A tyrosine set among leucines on a β-sheet marked the binding site on the target, a tail protein from metagenomic data (possibly just one domain of it). The binder was a 63-residue minibinder. All complexes described here were modeled, and every binding outcome is a prediction drawn from them rather than a measurement.

Target sequence: MTDIPKMEDVIEPVVQAFKDELEATGLFDEIDEGENVYEGSGMKAMVLPGPDTIKNVGMQKLEHQILMYVIILSGEEDTTPTVLRKEMYPAYDALMADLTHGGTCWVALPTLWSPGFLEWAGKTYVGILSNWIVRVYQTYTPLGA

Starting binder: RKFSILKFRFRNGGKTKYSVIVIFRDDDGSRSIEAEEAVLTDENEVVEIFANDDDVRVEVRLR

A model of the two together, with the target as the first chain:
Amino acid sequence: MTDIPKMEDVIEPVVQAFKDELEATGLFDEIDEGENVYEGSGMKAMVLPGPDTIKNVGMQKLEHQILMYVIILSGEEDTTPTVLRKEMYPAYDALMADLTHGGTCWVALPTLWSPGFLEWAGKTYVGILSNWIVRVYQTYTPLGA
Amino acid sequence: RKFSILKFRFRNGGKTKYSVIVIFRDDDGSRSIEAEEAVLTDENEVVEIFANDDDVRVEVRLR
């Protein structure tokens, strides 16, 4: 365990856990962190770590609250937000199955799960936007800084 | 500097809302994500999103 806290040790493990859990559903042709535009006809998920609010909670501990976006989009013709909503219940359930995400966080809880329409790269998709507040604690040693 | 804009439209609390997410990518491969939520009104047709360093402003039209 290093004495110097690193942001990648906070963010990357939980991002990877979300991606692995989504992959295990078998629902998605592609899962990434938003680096590729989707041109397929199936389903894509994106895991986007957004703002991290950091608070010192005493005892040489930092509390991270990460707003993580999980975005689902469909490349299917003739779909609707209602159809996609019903198809993606297993994805929601997969992310809720272990709220510690294999011990990568203290807890991750959703604050939004909303079907709608995504405009991206000149194309409109039927999709689902979800917001997750991920709580991670990080210990530091002042003398080792 | 490159950026990608994701504009999501949905209903919440009886209103049409937008979530605008911008992914900024620097030449060294680093990235940052900024986002705003907006409700469409006559006064709120454009959302401004700033890069972390405030050198770059991205304007996103809701309609």

In the starting design, the binder's first strand paired with target F117 and E119 through backbone hydrogen bonds. Its second and third strands covered the tyrosine, target Y69, and reached the target's E33–E35 loop. This design served as the initial running best.

The first mutant combined F8L, F10Q, I33K and A35L. Binder F8 had nestled among target P115–L118 and G127–L129, F10 against L112 and S114, I33 against L48, P49 and G50, and A35 against Y69. The mutant underperformed heavily in silico and could not be placed reliably on the target. Removing two aromatic rings while bringing a charge to a nonpolar patch may have cost too much packing.

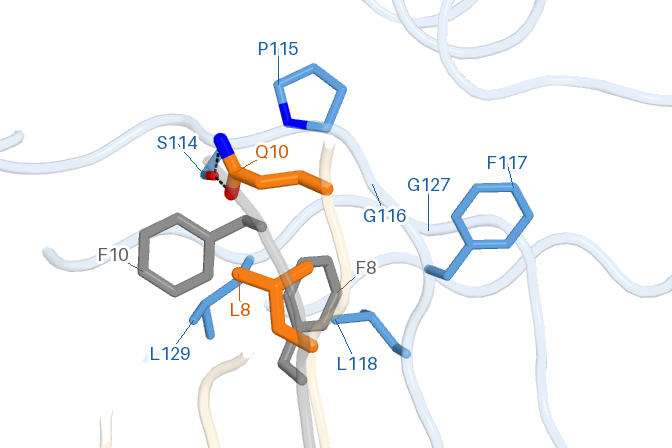
F8L and F10Q near target S114–L118, G127 and L129, with old side chains in gray, new ones in orange and target residues in blue. Throughout, dashed lines are the polar contacts of just the one model drawn; only those that persist from model to model count as bonds in the text.

L6Y, F10K, R31K and I33N followed. Binder L6 had rested on target M46, L118 and W120, while R31 formed a salt bridge and a backbone hydrogen bond with target E33; F10 and I33 supplied nonpolar contacts. Predicted binding was far worse. No dependable complex emerged, plausibly because lysine and asparagine are costly to bury where hydrophobic side chains had been.

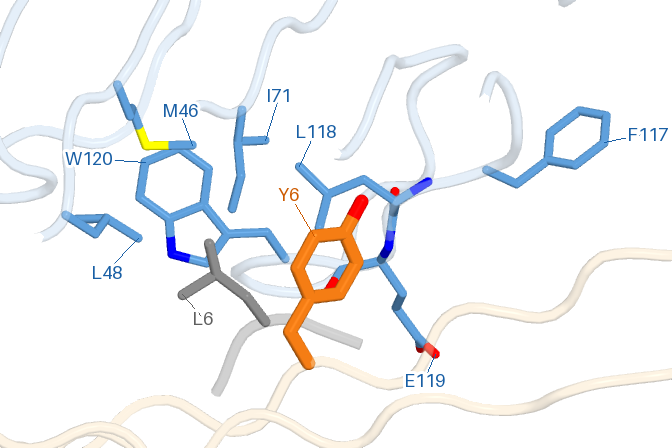
L6Y, overlaid on the earlier pose, near target M46, L118 and W120.

In the mutant carrying I5W, F10N, I23Q and R31S, binder I5 had only grazed target E119–A121, and I23 had grazed G34 and L48. F10 and R31 had made firmer contacts, with target L112 and E33 respectively. This combination was predicted to bind much worse, and its position was uncertain. Loss of the ring and the positive charge offered a likely explanation.

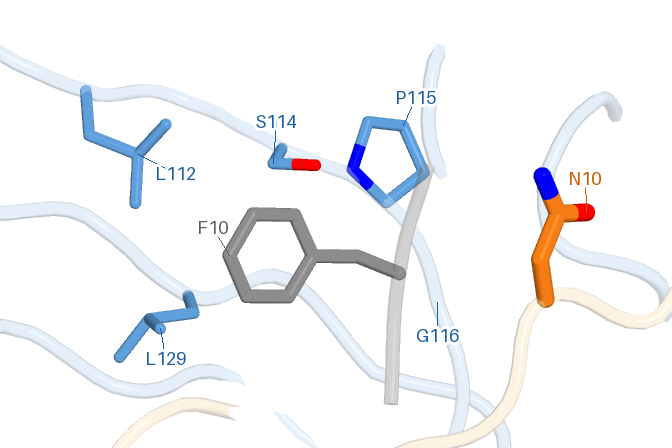
F10N, overlaid on the earlier pose, near target L112, S114 and L129.

I23H and R31K altered the binder's light contact with target G34 and L48 and its salt bridge to target E33. The pair underperformed by a wide margin in silico, with no settled binding mode. Lysine preserved the charge, so the polar histidine beside target L48 was a reasonable suspect, although this mutant could not separate the two.

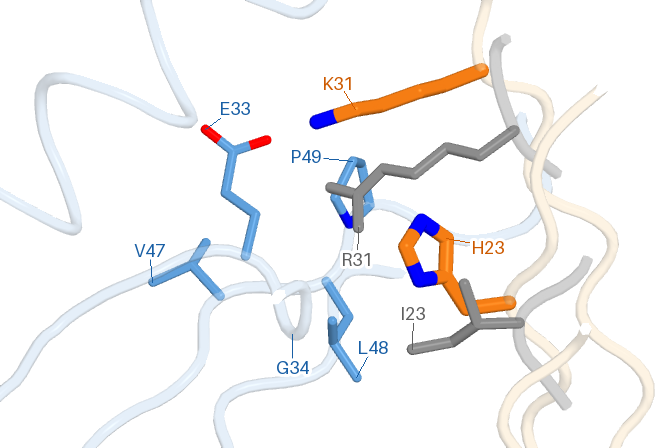
R31K and I23H, overlaid on the earlier pose, near target E33, G34 and L48.

Next came S4P, I5L, F8Y and N12E. Binder S4 and I5 had brushed target W120, N12 had no lasting contact, and F8 had filled the pocket around target G116 and L129. Binding was predicted to be far worse, and the model gave no trustworthy arrangement. The snug pocket may have lacked room for a hydroxyl, or proline may have disturbed the strand.

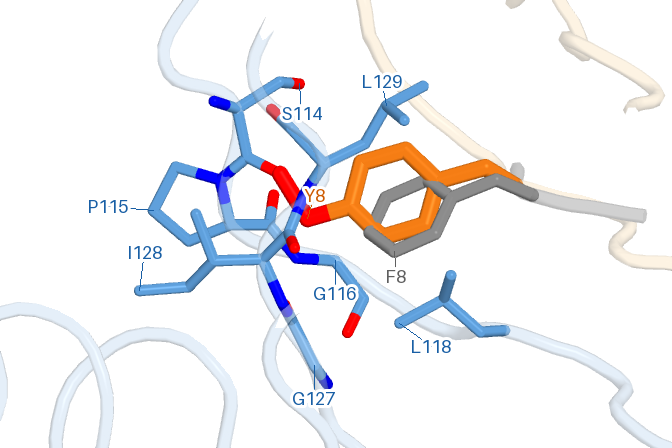
F8Y near target P115, G116, L118 and G127–L129.

Another mutant joined F8H, R9A, R31K and I33A. Binder R9 had lain along target F117 and hydrogen-bonded to its backbone, next to the F8 pocket; R31 and I33 had met target E33 and L48–G50. It fell far short of the running best in silico and had no clear placement. A more polar ring and two truncations to alanine probably left too little nonpolar contact.

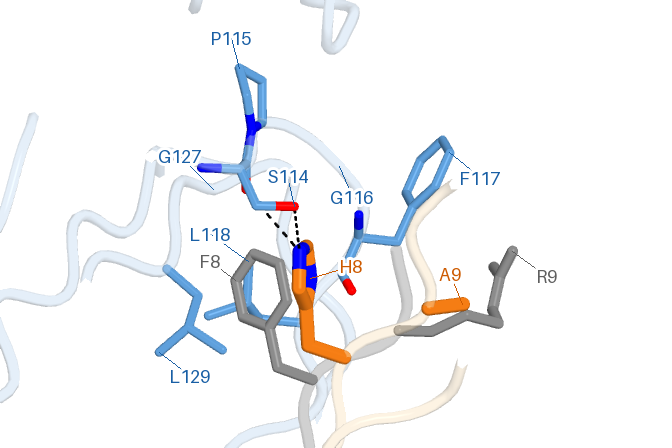
F8H and R9A near target P115–L118 and L129.

I5T and R9E changed a binder residue that skimmed target E119–A121 and the one paired with target F117. Much worse binding was predicted, without a credible complex. Glutamate could still make backbone hydrogen bonds, but it covers an aromatic ring less well than arginine and may have been repelled by this acidic target.

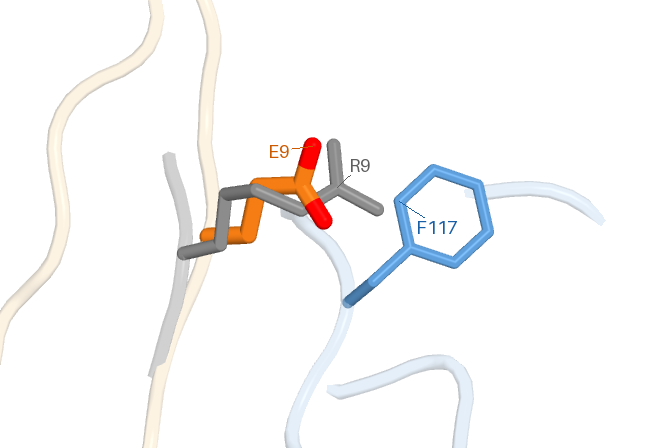
R9E beside target F117.

L6G, R9K, I21T and A35I were tested together. Binder L6 had contacted target M46, L118 and W120, R9 had contacted F117, and both I21 and A35 had touched Y69. The mutant underperformed severely in silico, and its docking was unresolved. Glycine removes a side chain and favors strands poorly, so it may have weakened both packing and pairing.

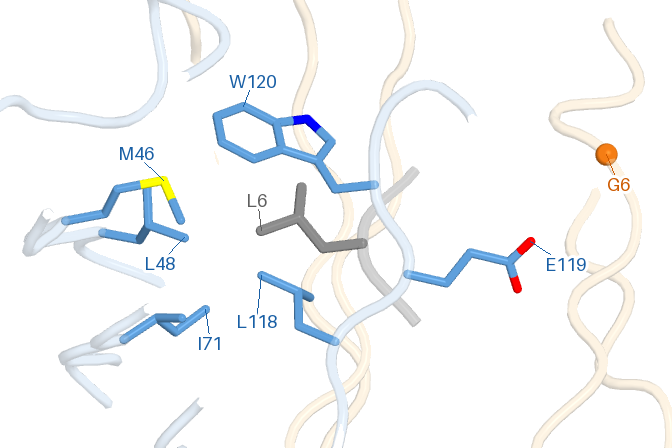
L6G, overlaid on the earlier pose, near target M46, L118 and W120.

K7M and R9G replaced the binder residues that paired with the target's strand, K7 with E119 (also through a salt bridge) and R9 with F117. The result was predicted to bind far worse and found no reliable position. A flexible glycine may have loosened the pairing while leaving target F117 uncovered.

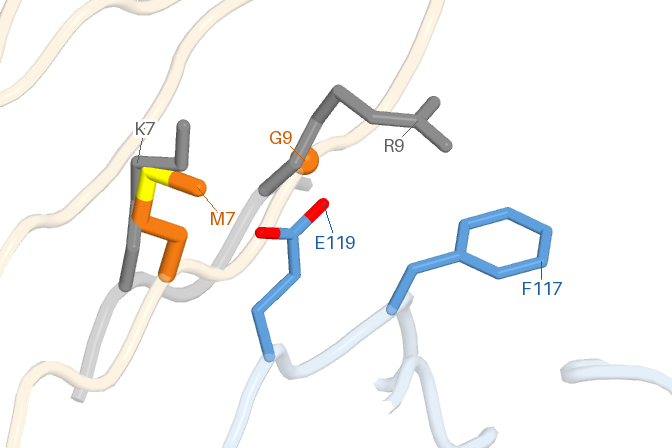
K7M and R9G beside target E119 and F117.

With K7F and F10V, the binder changed at its contact with target E119 and its contact with target L112 and S114. In silico, this mutant underperformed greatly. The complex was poorly defined; valine may have been too short to stand in for the ring, and phenylalanine offered the glutamate no countercharge.

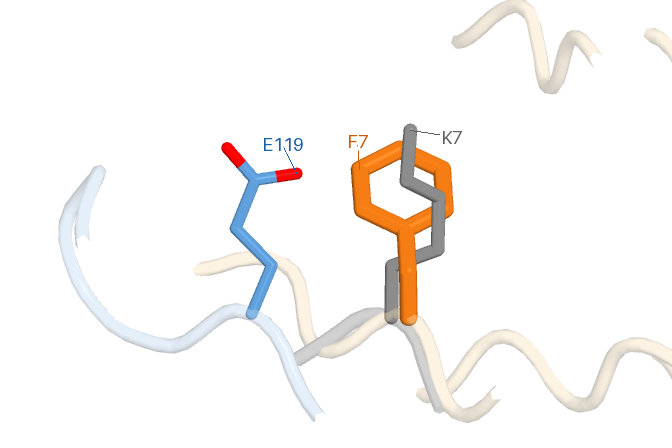
K7F beside target E119.

F8I and R31L involved the binder's pocket-filling ring and its salt bridge to target E33. Predicted binding again became much worse, with no convincing pose. Branched isoleucine probably fitted the glycine-lined pocket less well than a flat ring, and leucine could not pair with an acid.

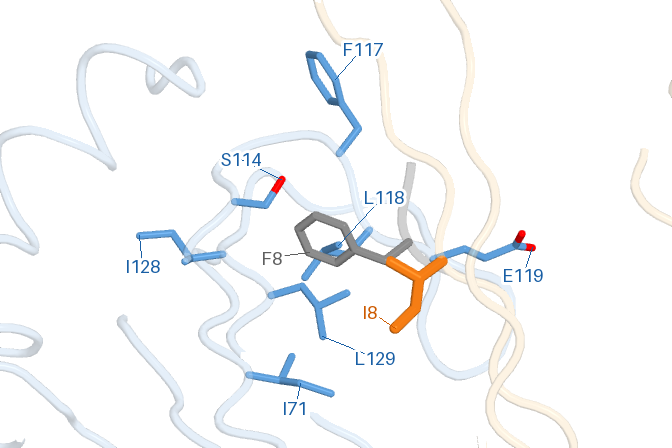
F8I near target F117, L118, I128 and L129.

K17A, S19T, R31K and E59T came next. Binder K17 and E59 had no persistent target contact, S19 had just reached target L129, and R31 had engaged target E33. This mutant outperformed the starting design in silico and became the running best, carrying all four replacements forward. Binder T19 now lay against target Y69 and L129, and K31 kept the salt bridge and backbone hydrogen bond to E33, while A17 and T59 stayed out of contact. Binder I21 gained target L48, and I33 lost target G50. Threonine's extra methyl and preference for strands may have helped, though no replacement was isolated. The tolerance of K31 also pointed to I23H as the likelier problem in their earlier pairing.

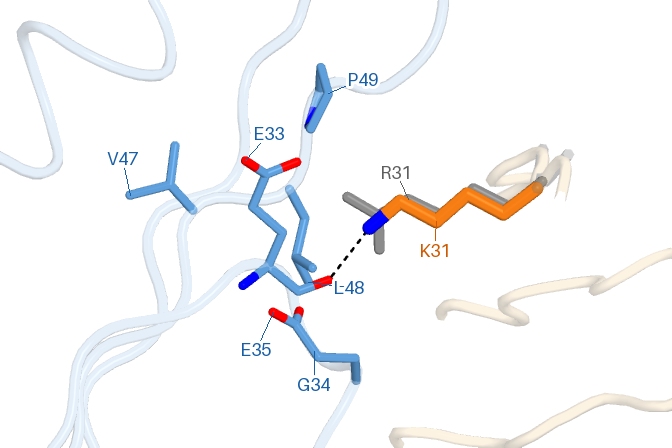
R31K near target E33–E35 and V47–P49.

R11M and E37N were made on this new background. Binder R11 had made only glancing contact with target S114, and E37 with target Y69 and N131. The mutant was predicted to bind far worse than the running best and could not be positioned with confidence. Such slight contacts did not explain the size of the loss.

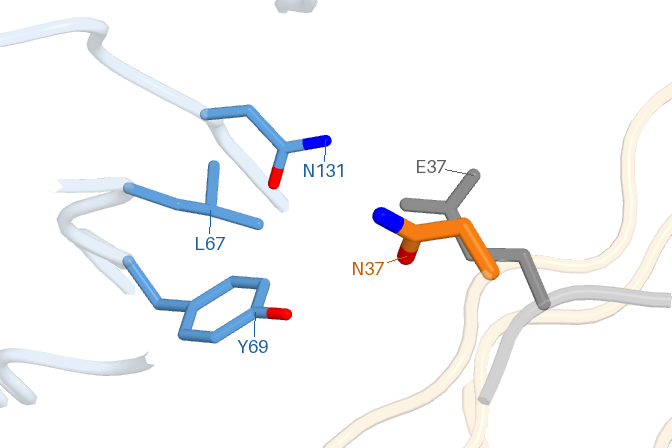
E37N near target L67, Y69 and N131.

I21M and R25L changed binder I21, which sat on target L48 and Y69, and R25, which hydrogen-bonded to the backbone of target G34 and leaned on E35. The pair underperformed markedly in silico. M21 kept Y69 but exchanged L48 for I71, and L25 had no stable contact. Losing a hydrogen-bond donor at the acidic loop was a likely cause, although the shifted packing may have contributed.

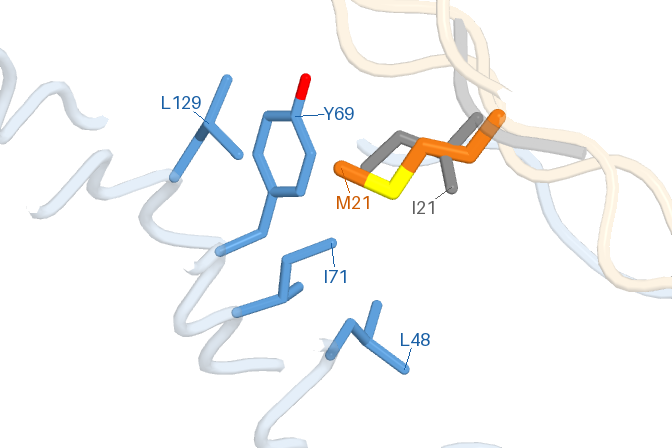
I21M near target L48, Y69, I71 and L129.

F10Y and E36F followed. Binder F10 by then touched target L129 as well as L112 and S114, whereas E36 had no regular partner. Better binding was predicted, and both replacements entered the running best. Y10 retained the same contacts, F36 stayed clear of the target, and the salt bridge from binder K7 to target E119 disappeared. The contacts did not account for the gain. Keeping the ring probably preserved packing, while F36 may have stabilized its strand or helped by removing a negative charge.

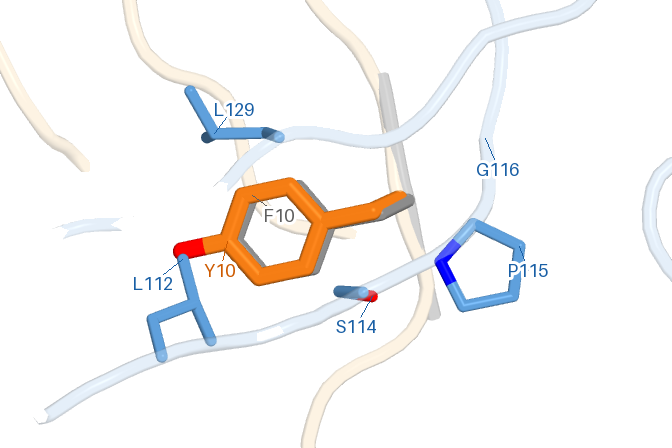
F10Y near target L112, S114 and L129.

L6Q and F8G replaced the binder side chains that met on target L118, with L6 also touching target M46 and W120 and F8 occupying its pocket. The mutant underperformed the running best by far in silico and lacked a well-defined complex. An emptied pocket beside a polar glutamine presumably removed much of the hydrophobic core of the interface.

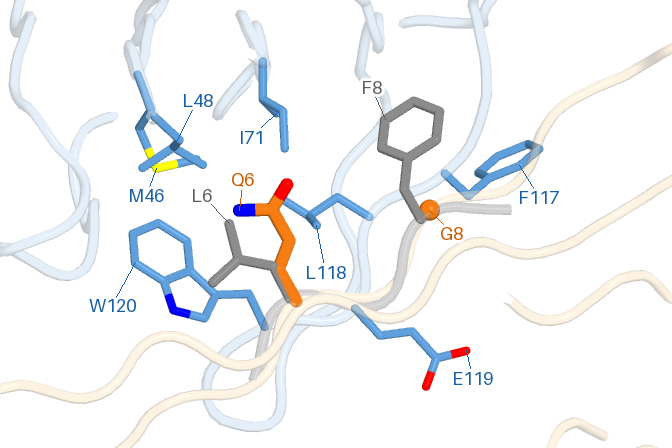
F8G and L6Q, overlaid on the earlier pose, near target M46 and F117–W120.

L6H, F8V, R9S and A35E covered those same binder positions along with the contacts to target F117 and Y69. This set was predicted to bind much worse, and its placement remained doubtful. Smaller or more polar side chains likely weakened the first strand's packing, while glutamate brought charge to a close contact with the tyrosine.

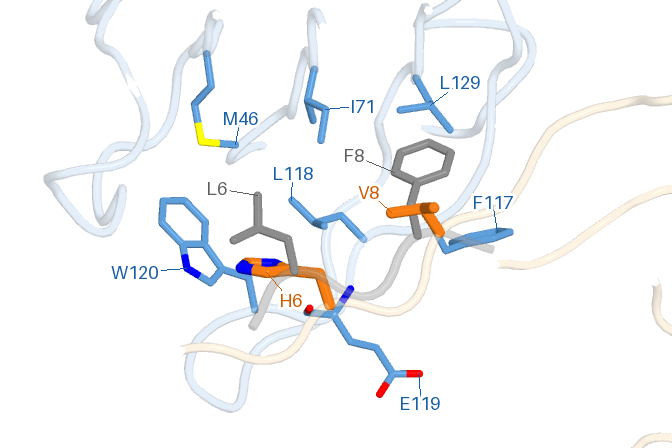
F8V and L6H, overlaid on the earlier pose, near target M46, F117–W120 and L129.

I5H, L6Y, I21W and A35R were also combined. Binder I5 had brushed target E119 and W120, L6 had rested on M46, L118 and W120, I21 on L48 and Y69, and A35 on Y69. Far worse binding was predicted, with no secure orientation. Tryptophan and arginine together may have crowded target Y69 and held the sheets apart.

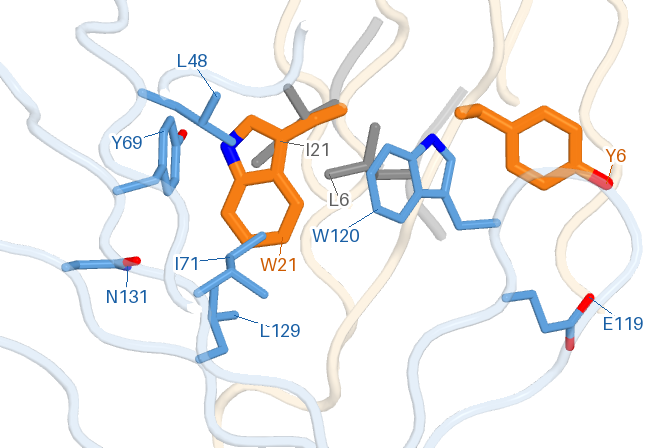
I21W and L6Y, overlaid on the earlier pose, near target L48, Y69, I71 and W120.

The best design overall carried F10Y, K17A, S19T, R31K, E36F and E59T, and it was predicted to bind far better than the start. In its confidently modeled interface, binder K31 retained the salt bridge to target E33, and binder E37 hydrogen-bonded to target Y69.

Final binder: RKFSILKFRYRNGGKTAYTVIVIFRDDDGSKSIEAFEAVLTDENEVVEIFANDDDVRVTVRLR

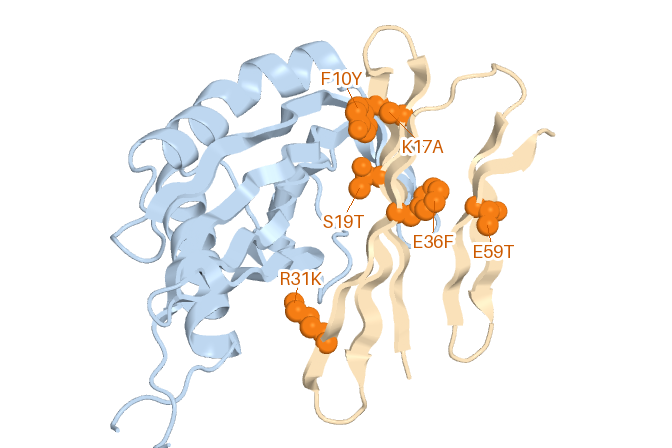
The final complex, with the target in pale blue, the binder in pale orange and side chains that differ from the start as orange spheres.

Because replacements were always made in groups, the preferences at individual positions remained inferences. The predictions favored a binder strand paired with target F117 and E119 through positions 7 and 9, with arginine at 9 covering F117; the salt bridge from K7 appeared dispensable. Along that strand, they favored leucine at 6 against target M46, L118 and W120, phenylalanine at 8 in the glycine-lined pocket, and an aromatic ring at 10 beside target L112 and L129. Target Y69 and L48 were best served by compact, largely nonpolar side chains, namely binder T19, I21, I33 and A35, with E37 as a polar partner for the tyrosine. At the target's acidic loop, the predictions favored arginine at binder position 25 and lysine or arginine at 31. They disfavored mutants that put glycine in the pairing strand, changed F8, removed the ring at 10, placed polar residues at 23 or 33, crowded target Y69 or withdrew positive charge from the loop.